# Mutational analysis of a minibinder against a Devosia peptidase domain protein

The target is the peptidase S24/S26A/S26B/S26C domain-containing protein from Devosia sp. 66-22.

Target sequence: MPKSVTEWGHCYYVPVTFTHLEPRACEGETLVFDRAKAATRGDLVCIRPKADPNNVLVGVLVSKGAKVFRVALSLDGSAVVTGKLNTAELHPAIGVMSTRLDTPEGREVHRRNVAKRQAVA

Starting binder sequence: QISAYAIFDGLEIEFDLDYLRKNEERIKKVMKLVREMIERSERNESLRAMLREILRILEEMLEEFNQ

A model of the two together, with the target as the first chain:
């Protein structure tokens, strides 16, 4: 298993414990976010509230203006967050780490997740 | 359009109830999201209360859909 790389710069990790963004992010995977990159429309983003930076939301960036952003929490757009850039940060995902590949269970989950992504493509 | 809202930490989450009502799978996915949010909001009882009410609304929609 790869170790955390947060000590190497602007990256942090969020485990995917949810299914509402499959197949973009599958349950059991880990998303890697970059604090130093600007998020653009269509990116998977992490919303980090300044009041509670550990209570994050993950979604797809719909729009970002000078002061206000909108993020879809589901791929079909049925739940949308509107927030202010002065109260929360948005960081784009730069990668997805697979499940543990050093166990048979982790390899099976990984295979299933790859299949989910290929079925959409 | 009829929507439900949760507001916390400078964020406003809008749940499009008209859109959700049309498809059982949409309702189930958002219910799972709301349950996860409730679990993560242990420090914020006001948010938990709003999310529980939204969950109740979604549960009622699911029952209506399956009649």
């Amino acid at each position: 298993m790869p170790k955390s790389v947060t000590e190497w710069g602007h990256c942090y990790y969020v485990p995917v414990t949810f299914t509402h963004l499959e197949p973009r992010a599958c349950e059991g995977e880990t998303l890697v976010f970059d604090r130093a990159k600007a998020a653009t429309r269509g990116d998977l983003v992490c919303i980090r509230p300044k009041a509670d930076p550990n209570n994050v939301l993950v979604g797809v960036l719909v729009s970002k203006g000078a002061k206000v952003f909108r993020v879809a929490l589901s791929l079909d757009g049925s739940a949308v967050v509107t927030g202010k850039l002065n109260t929360a940060e948005l960081h784009p995902a730069i990668g997805v780490m697979s499940t543990r590949l050093d166990t048979p269970e982790g390899r099976e989950v990984h295979r299933r997740n790859v299949a989910k992504r290929q079925a959409v493509a | 359009q009829i929507s439900a809202y949760a507001i916390f930490d400078g964020l406003e989450i809008e749940f499009d109830l008209d859109y959700l009502r049309k498809n059982e799978e949409r309702i189930k996915k958002v219910m799972k999201l709301v349950r996860e949010m409730i679990e993560r909001s242990e420090r914020n009882e006001s948010l938990r209360a709003m999310l529980r009410e939204i969950l109740r609304i979604l549960e009622e929609m699911l029952e209506e859909f399956n009649q």

All structures are predicted, and the binding outcomes are computed from them rather than measured.

1. If D9T is introduced into the binder, binding is predicted to weaken. Asp9, in a binder loop, rests against target Pro49 and Ala51, close to the like-charged target Asp52. Threonine removes that charge, yet the variant cannot be placed reliably on the target. Its branched side chain may suit the loop poorly, and the starting design is retained.

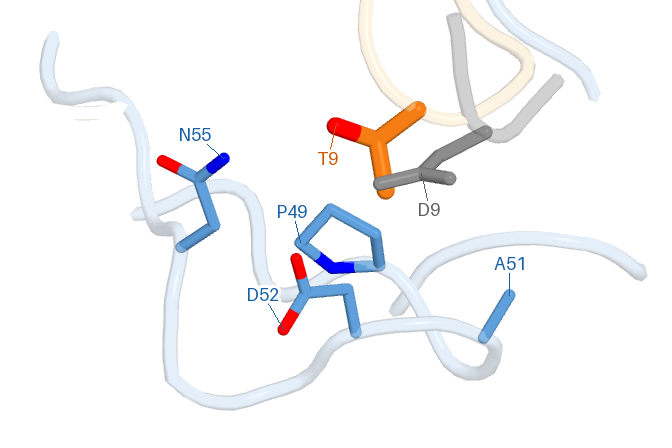
D9T beside target Pro49, Ala51, Asp52 and Asn55, with the old side chain in gray, the new in orange and target residues in blue. Throughout, dashed lines are the polar contacts of just the one model drawn; the text goes by what most predictions agree on, which may be fewer bonds.

2. F8V is a probable impairment to predicted binding. Phe8, on the binder's first strand, lies against target Leu57, whereas the valine variant has no dependable binding mode. Valine is also hydrophobic but is probably too short to replace the ring.

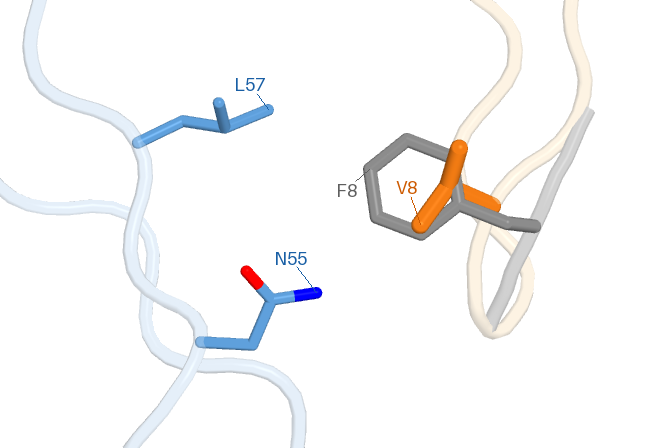
F8V with target Asn55 and Leu57.

3. Weaker binding is computed for D9Y, E14P and R26A together. Besides altering the loop, these mutations replace binder Glu14, whose backbone hydrogen-bonds to that of target Val80, and binder Arg26, which grazes target Asp76. The resulting complex is uncertain. Proline lacks an amide hydrogen and could disrupt strand pairing, but its effect is not isolated.

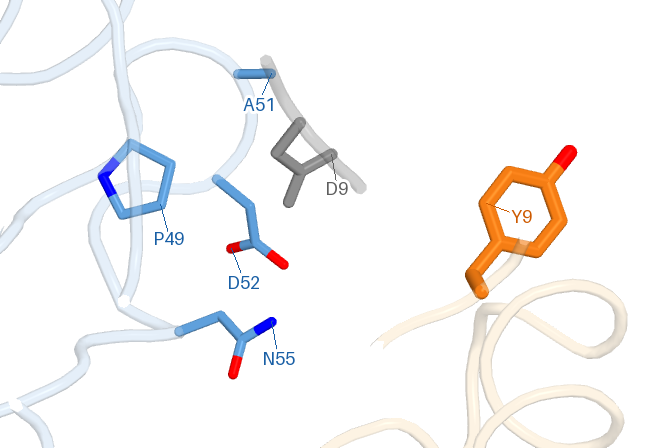
D9Y, superimposed on the earlier design's pose, with target Pro49, Ala51, Asp52 and Asn55.

4. If I13E is introduced, binding is expected to weaken. Ile13, on the binder's second strand, sits against target Leu73 and Val81. No convincing arrangement emerges with glutamate, plausibly because burying a carboxylate against these nonpolar side chains is costly.

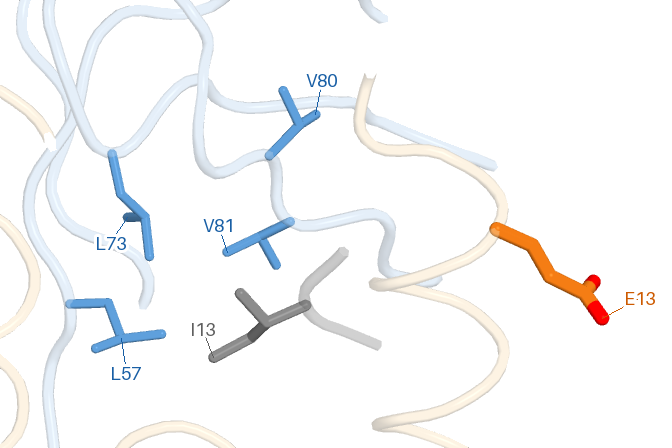
I13E, superimposed on the earlier design's pose, with target Leu57, Leu73, Val80 and Val81.

5. E12Q is modelled as a probable improvement. On the binder's second strand, glutamine keeps the backbone pairing that glutamate makes with target Thr82. Elsewhere, binder Tyr19 gains a hydrogen bond to target Asp76, so the benefit may be indirect. This variant becomes the best design so far.

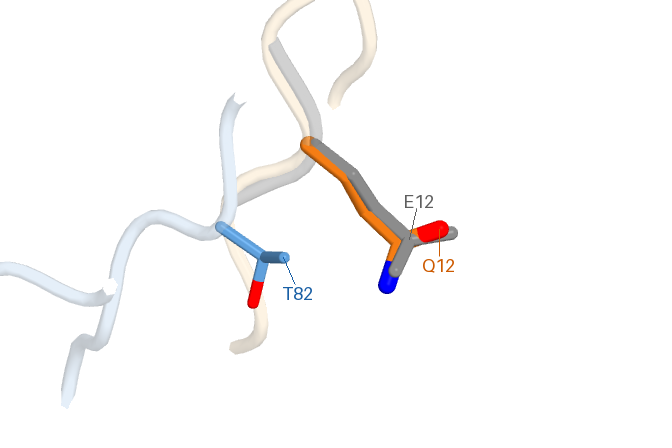
E12Q beside target Thr82.

6. Much weaker binding is computed for E14D. Binder Glu14 pairs with target Val80 through its backbone, as aspartate could in principle do, yet the variant's placement is unreliable. Aspartate keeps the charge but is a poorer strand former, an explanation that would also fit the earlier proline.

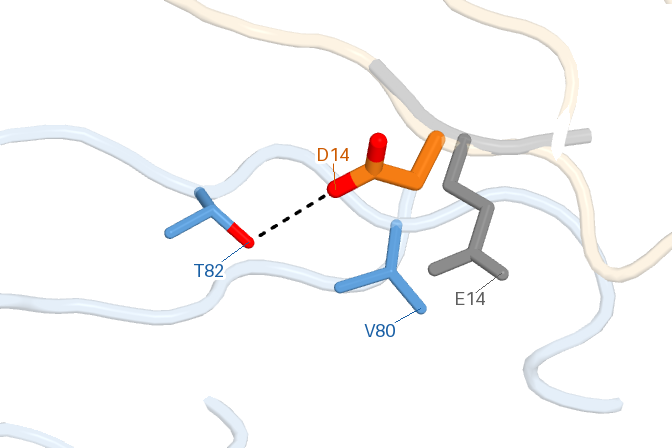
E14D with target Val80 and Thr82.

7. If R40M, L47M and M50E are introduced together, binding is predicted to improve greatly. On the binder's second helix, Arg40 brushes target Phe18, His20 and Asn55, while its replacement brushes target Asn55 and Val56. On the third helix, Met47 settles against target Asn55, which leucine scarcely reaches. Binder position 50 has no persistent contact before or after. Flexible, uncharged methionines may fit this surface better, although no single mutation can be credited. All three are carried forward.

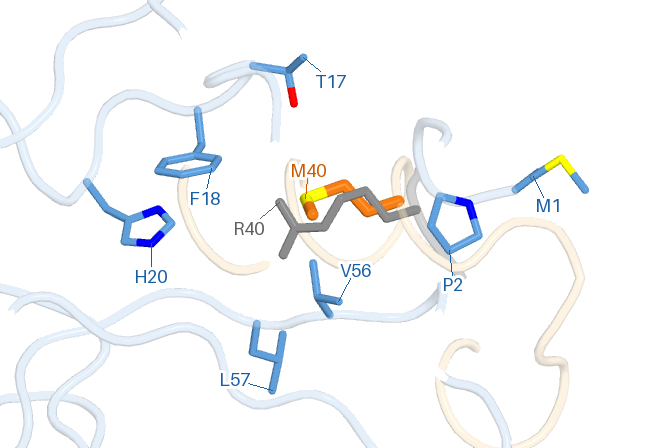
R40M with nearby target residues, including Phe18, His20, Val56 and Leu57.

8. L20Y is a probable improvement in predicted binding. Leu20, on the binder's first helix, only grazes target Ser78. Tyrosine packs against that serine and hydrogen-bonds to both its side chain and its backbone, suggesting that greater reach and a hydroxyl suit this polar loop. Binder Asp16, Glu36 and Met40 also gain packing on target Ser78, Thr19 and Phe18, respectively, while binder Met37 leaves target Leu57. The mutation joins the best design so far.

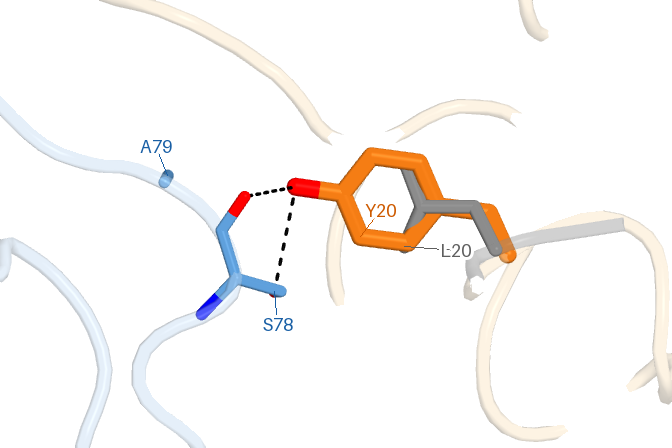
L20Y with target Ser78 and Ala79.

9. Much weaker binding is computed for D9N. In the best design so far, binder Asp9 hydrogen-bonds to target Asn55 despite the nearby target Asp52. Asparagine instead leans on target Pro49. Binder Lys32 gains a hydrogen bond to target Thr19, but binder Asp16 and Met40 lose their newly acquired packing. The aspartate's interactions appear to outweigh any charge repulsion.

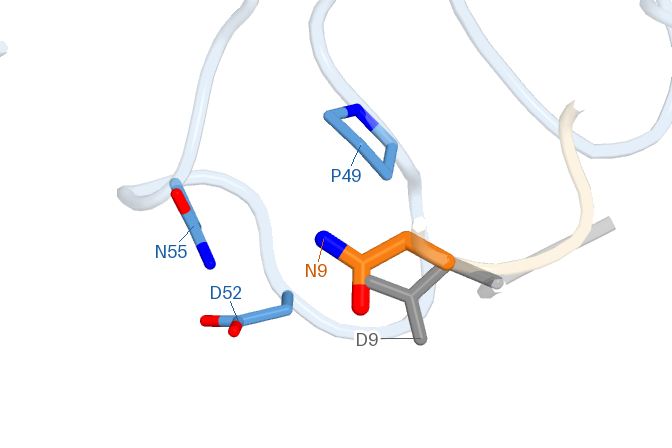
D9N with target Pro49, Asp52 and Asn55.

10. If N44Y is introduced, binding is expected to weaken sharply. Asn44, in the loop between the binder's second and third helices, lightly touches target Asp52 and Asn55, and tyrosine skims only the latter. Binder Arg43 gains a salt bridge with target Asp52, and binder Asp9 is no longer close to that charge. These seemingly favorable changes do not explain the loss.

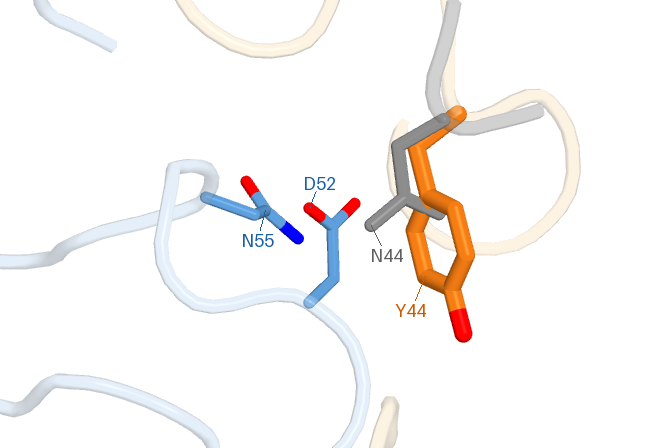
N44Y with target Asp52 and Asn55.

11. E39A probably makes no difference to predicted binding. Neither glutamate nor alanine at this site on the binder's second helix contacts the target consistently, which may explain why truncation is tolerated. The mutation is not retained.

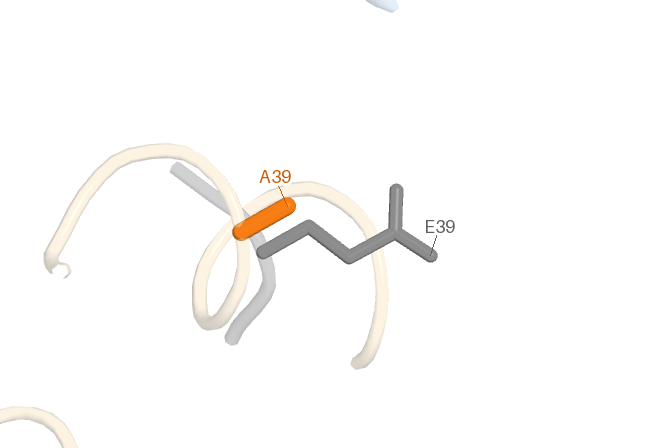
E39A, with no target residue close enough to be drawn.

12. Essentially unaltered binding is computed for I27L. This conservative exchange on the binder's second helix involves no lasting target contact. Binder Asp16 loses its packing on target Ser78, suggesting that this contact alone matters little. The binder keeps Ile27.

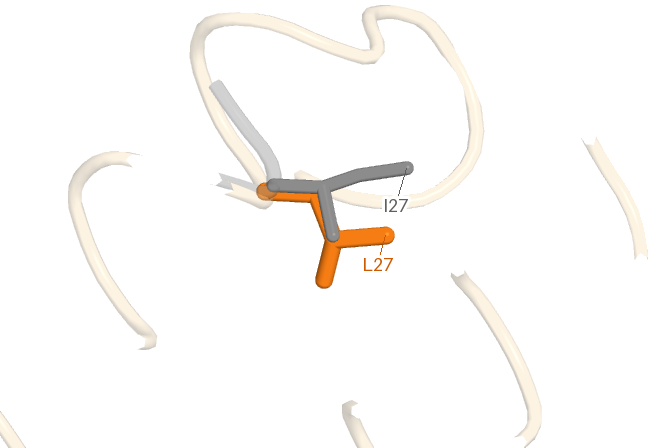
I27L, with no target residue near enough to show.

13. If M37A is introduced, binding is predicted to weaken greatly. Met37, on the binder's second helix, now lies against target Leu73, and with alanine the binder has no well-defined position on the target. A methyl group probably leaves a gap in the hydrophobic packing.

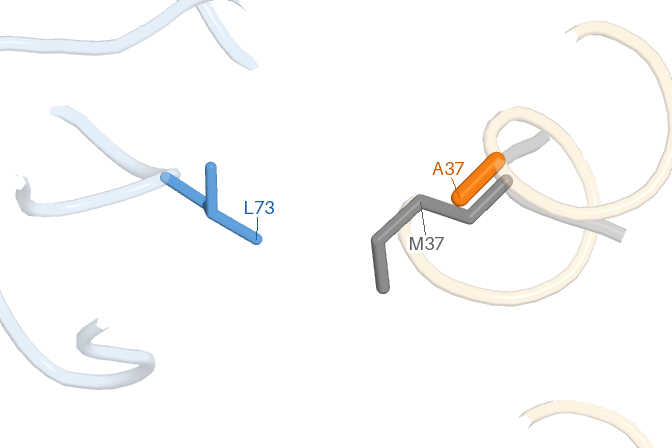
M37A beside target Leu73.

14. F8I, D9N and E25R together are modelled as a probable impairment. Binder Ile8 fails to maintain the phenylalanine's contact with target Leu57, and binder Asn9 again trades the hydrogen bond to target Asn55 for packing on target Pro49. Position 25, on the binder's second helix, has no regular contact in either form. The direction agrees with earlier trials at positions 8 and 9, although the contacts do not explain why the loss is smaller than for D9N alone.

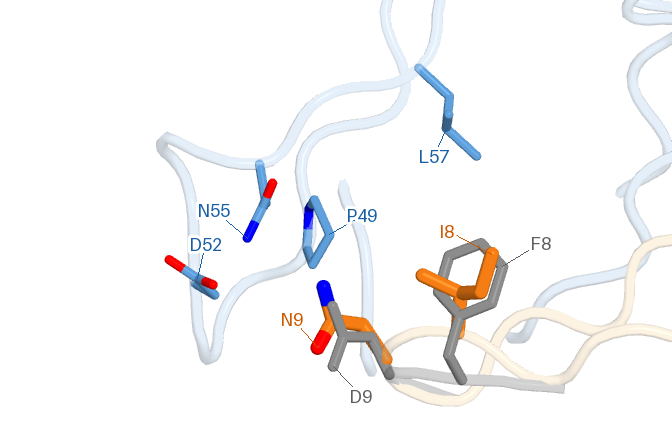
D9N and F8I with target Pro49, Asp52, Asn55 and Leu57.

15. Much weaker binding is computed for D9N, R52E and N66E together. Binder Asn9 touches target Pro49 and bonds to the backbone of target Asn55 in place of the aspartate's bond to that residue, while binder Met40 loses target Phe18. Binder positions 52 and 66, on the third helix, never engage the target steadily. D9N is the likeliest cause, since it produces a large loss alone.

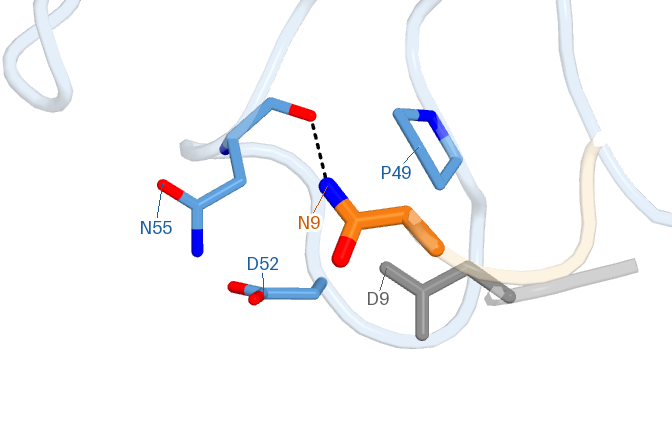
D9N near target Pro49, Asp52 and Asn55.

16. If E64K is introduced, binding is expected to stay about the same. The charge reversal falls on the binder's third helix, where neither side chain holds a target contact. Binder Lys32 gains a hydrogen bond to target Thr19 without evident benefit, and the mutation is not kept.

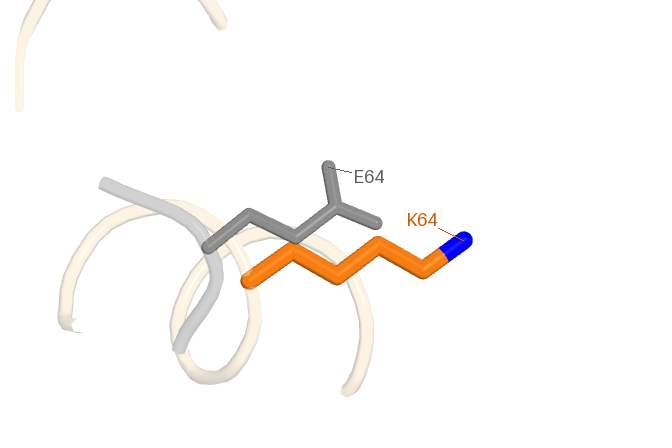
E64K, with no target residue within drawing distance.

17. L33T is a probable and large impairment to predicted binding. On the binder's second helix, both leucine and threonine rest on target His20. Binder Asp16 loses its packing on target Ser78, and binder Asp9 is no longer near target Asp52, but these changes hardly account for the outcome. Threonine, being smaller, more polar and less suited to helices, may fill the site poorly.

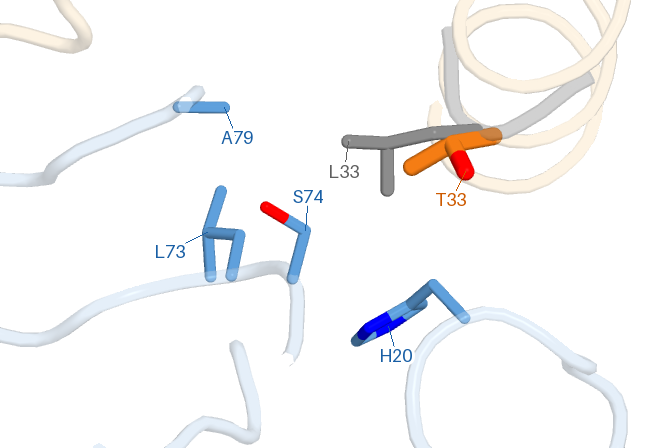
L33T with target His20, Leu73, Ser74 and Ala79.

The best design overall is that of trial 8, carrying E12Q, L20Y, R40M, L47M and M50E. Its interface is modelled with confidence, and it is predicted to bind far better than the starting design.

Final sequence: QISAYAIFDGLQIEFDLDYYRKNEERIKKVMKLVREMIEMSERNESMRAELREILRILEEMLEEFNQ

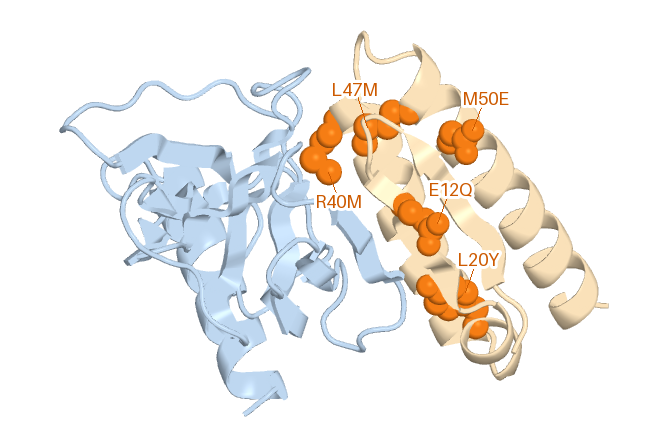
The final complex, with the target in pale blue, the binder in pale orange and side chains that differ from the start as orange spheres.

The predictions favor a binder that pairs a strand with the target, joining the backbones of binder Gln12, Glu14 and Asp16 to those of target Thr82, Val80 and Ser78. Glutamine is preferred to glutamate at position 12, and poor strand formers are best avoided at position 14. Substantial hydrophobic side chains surround this pairing: binder Phe8 meets target Leu57, binder Ile13 and Met37 meet target Leu73, and binder Leu33 meets target His20. Smaller or more polar replacements at these sites fare worse. Binder Leu11 and Phe15 extend the packing but remain untested.

Beyond the strand, the predictions favor tyrosine at binder position 20 to hydrogen-bond with target Ser78, and binder Met40, Met47 and Glu50 as a set. Binder Tyr19 and Glu36, also untested, supply hydrogen bonds to target Asp76 and Thr19. The binder's loops are best left with Asn44 and Asp9, even though the latter lies near a like charge, while single mutations at sites without steady target contact offer no predicted gain.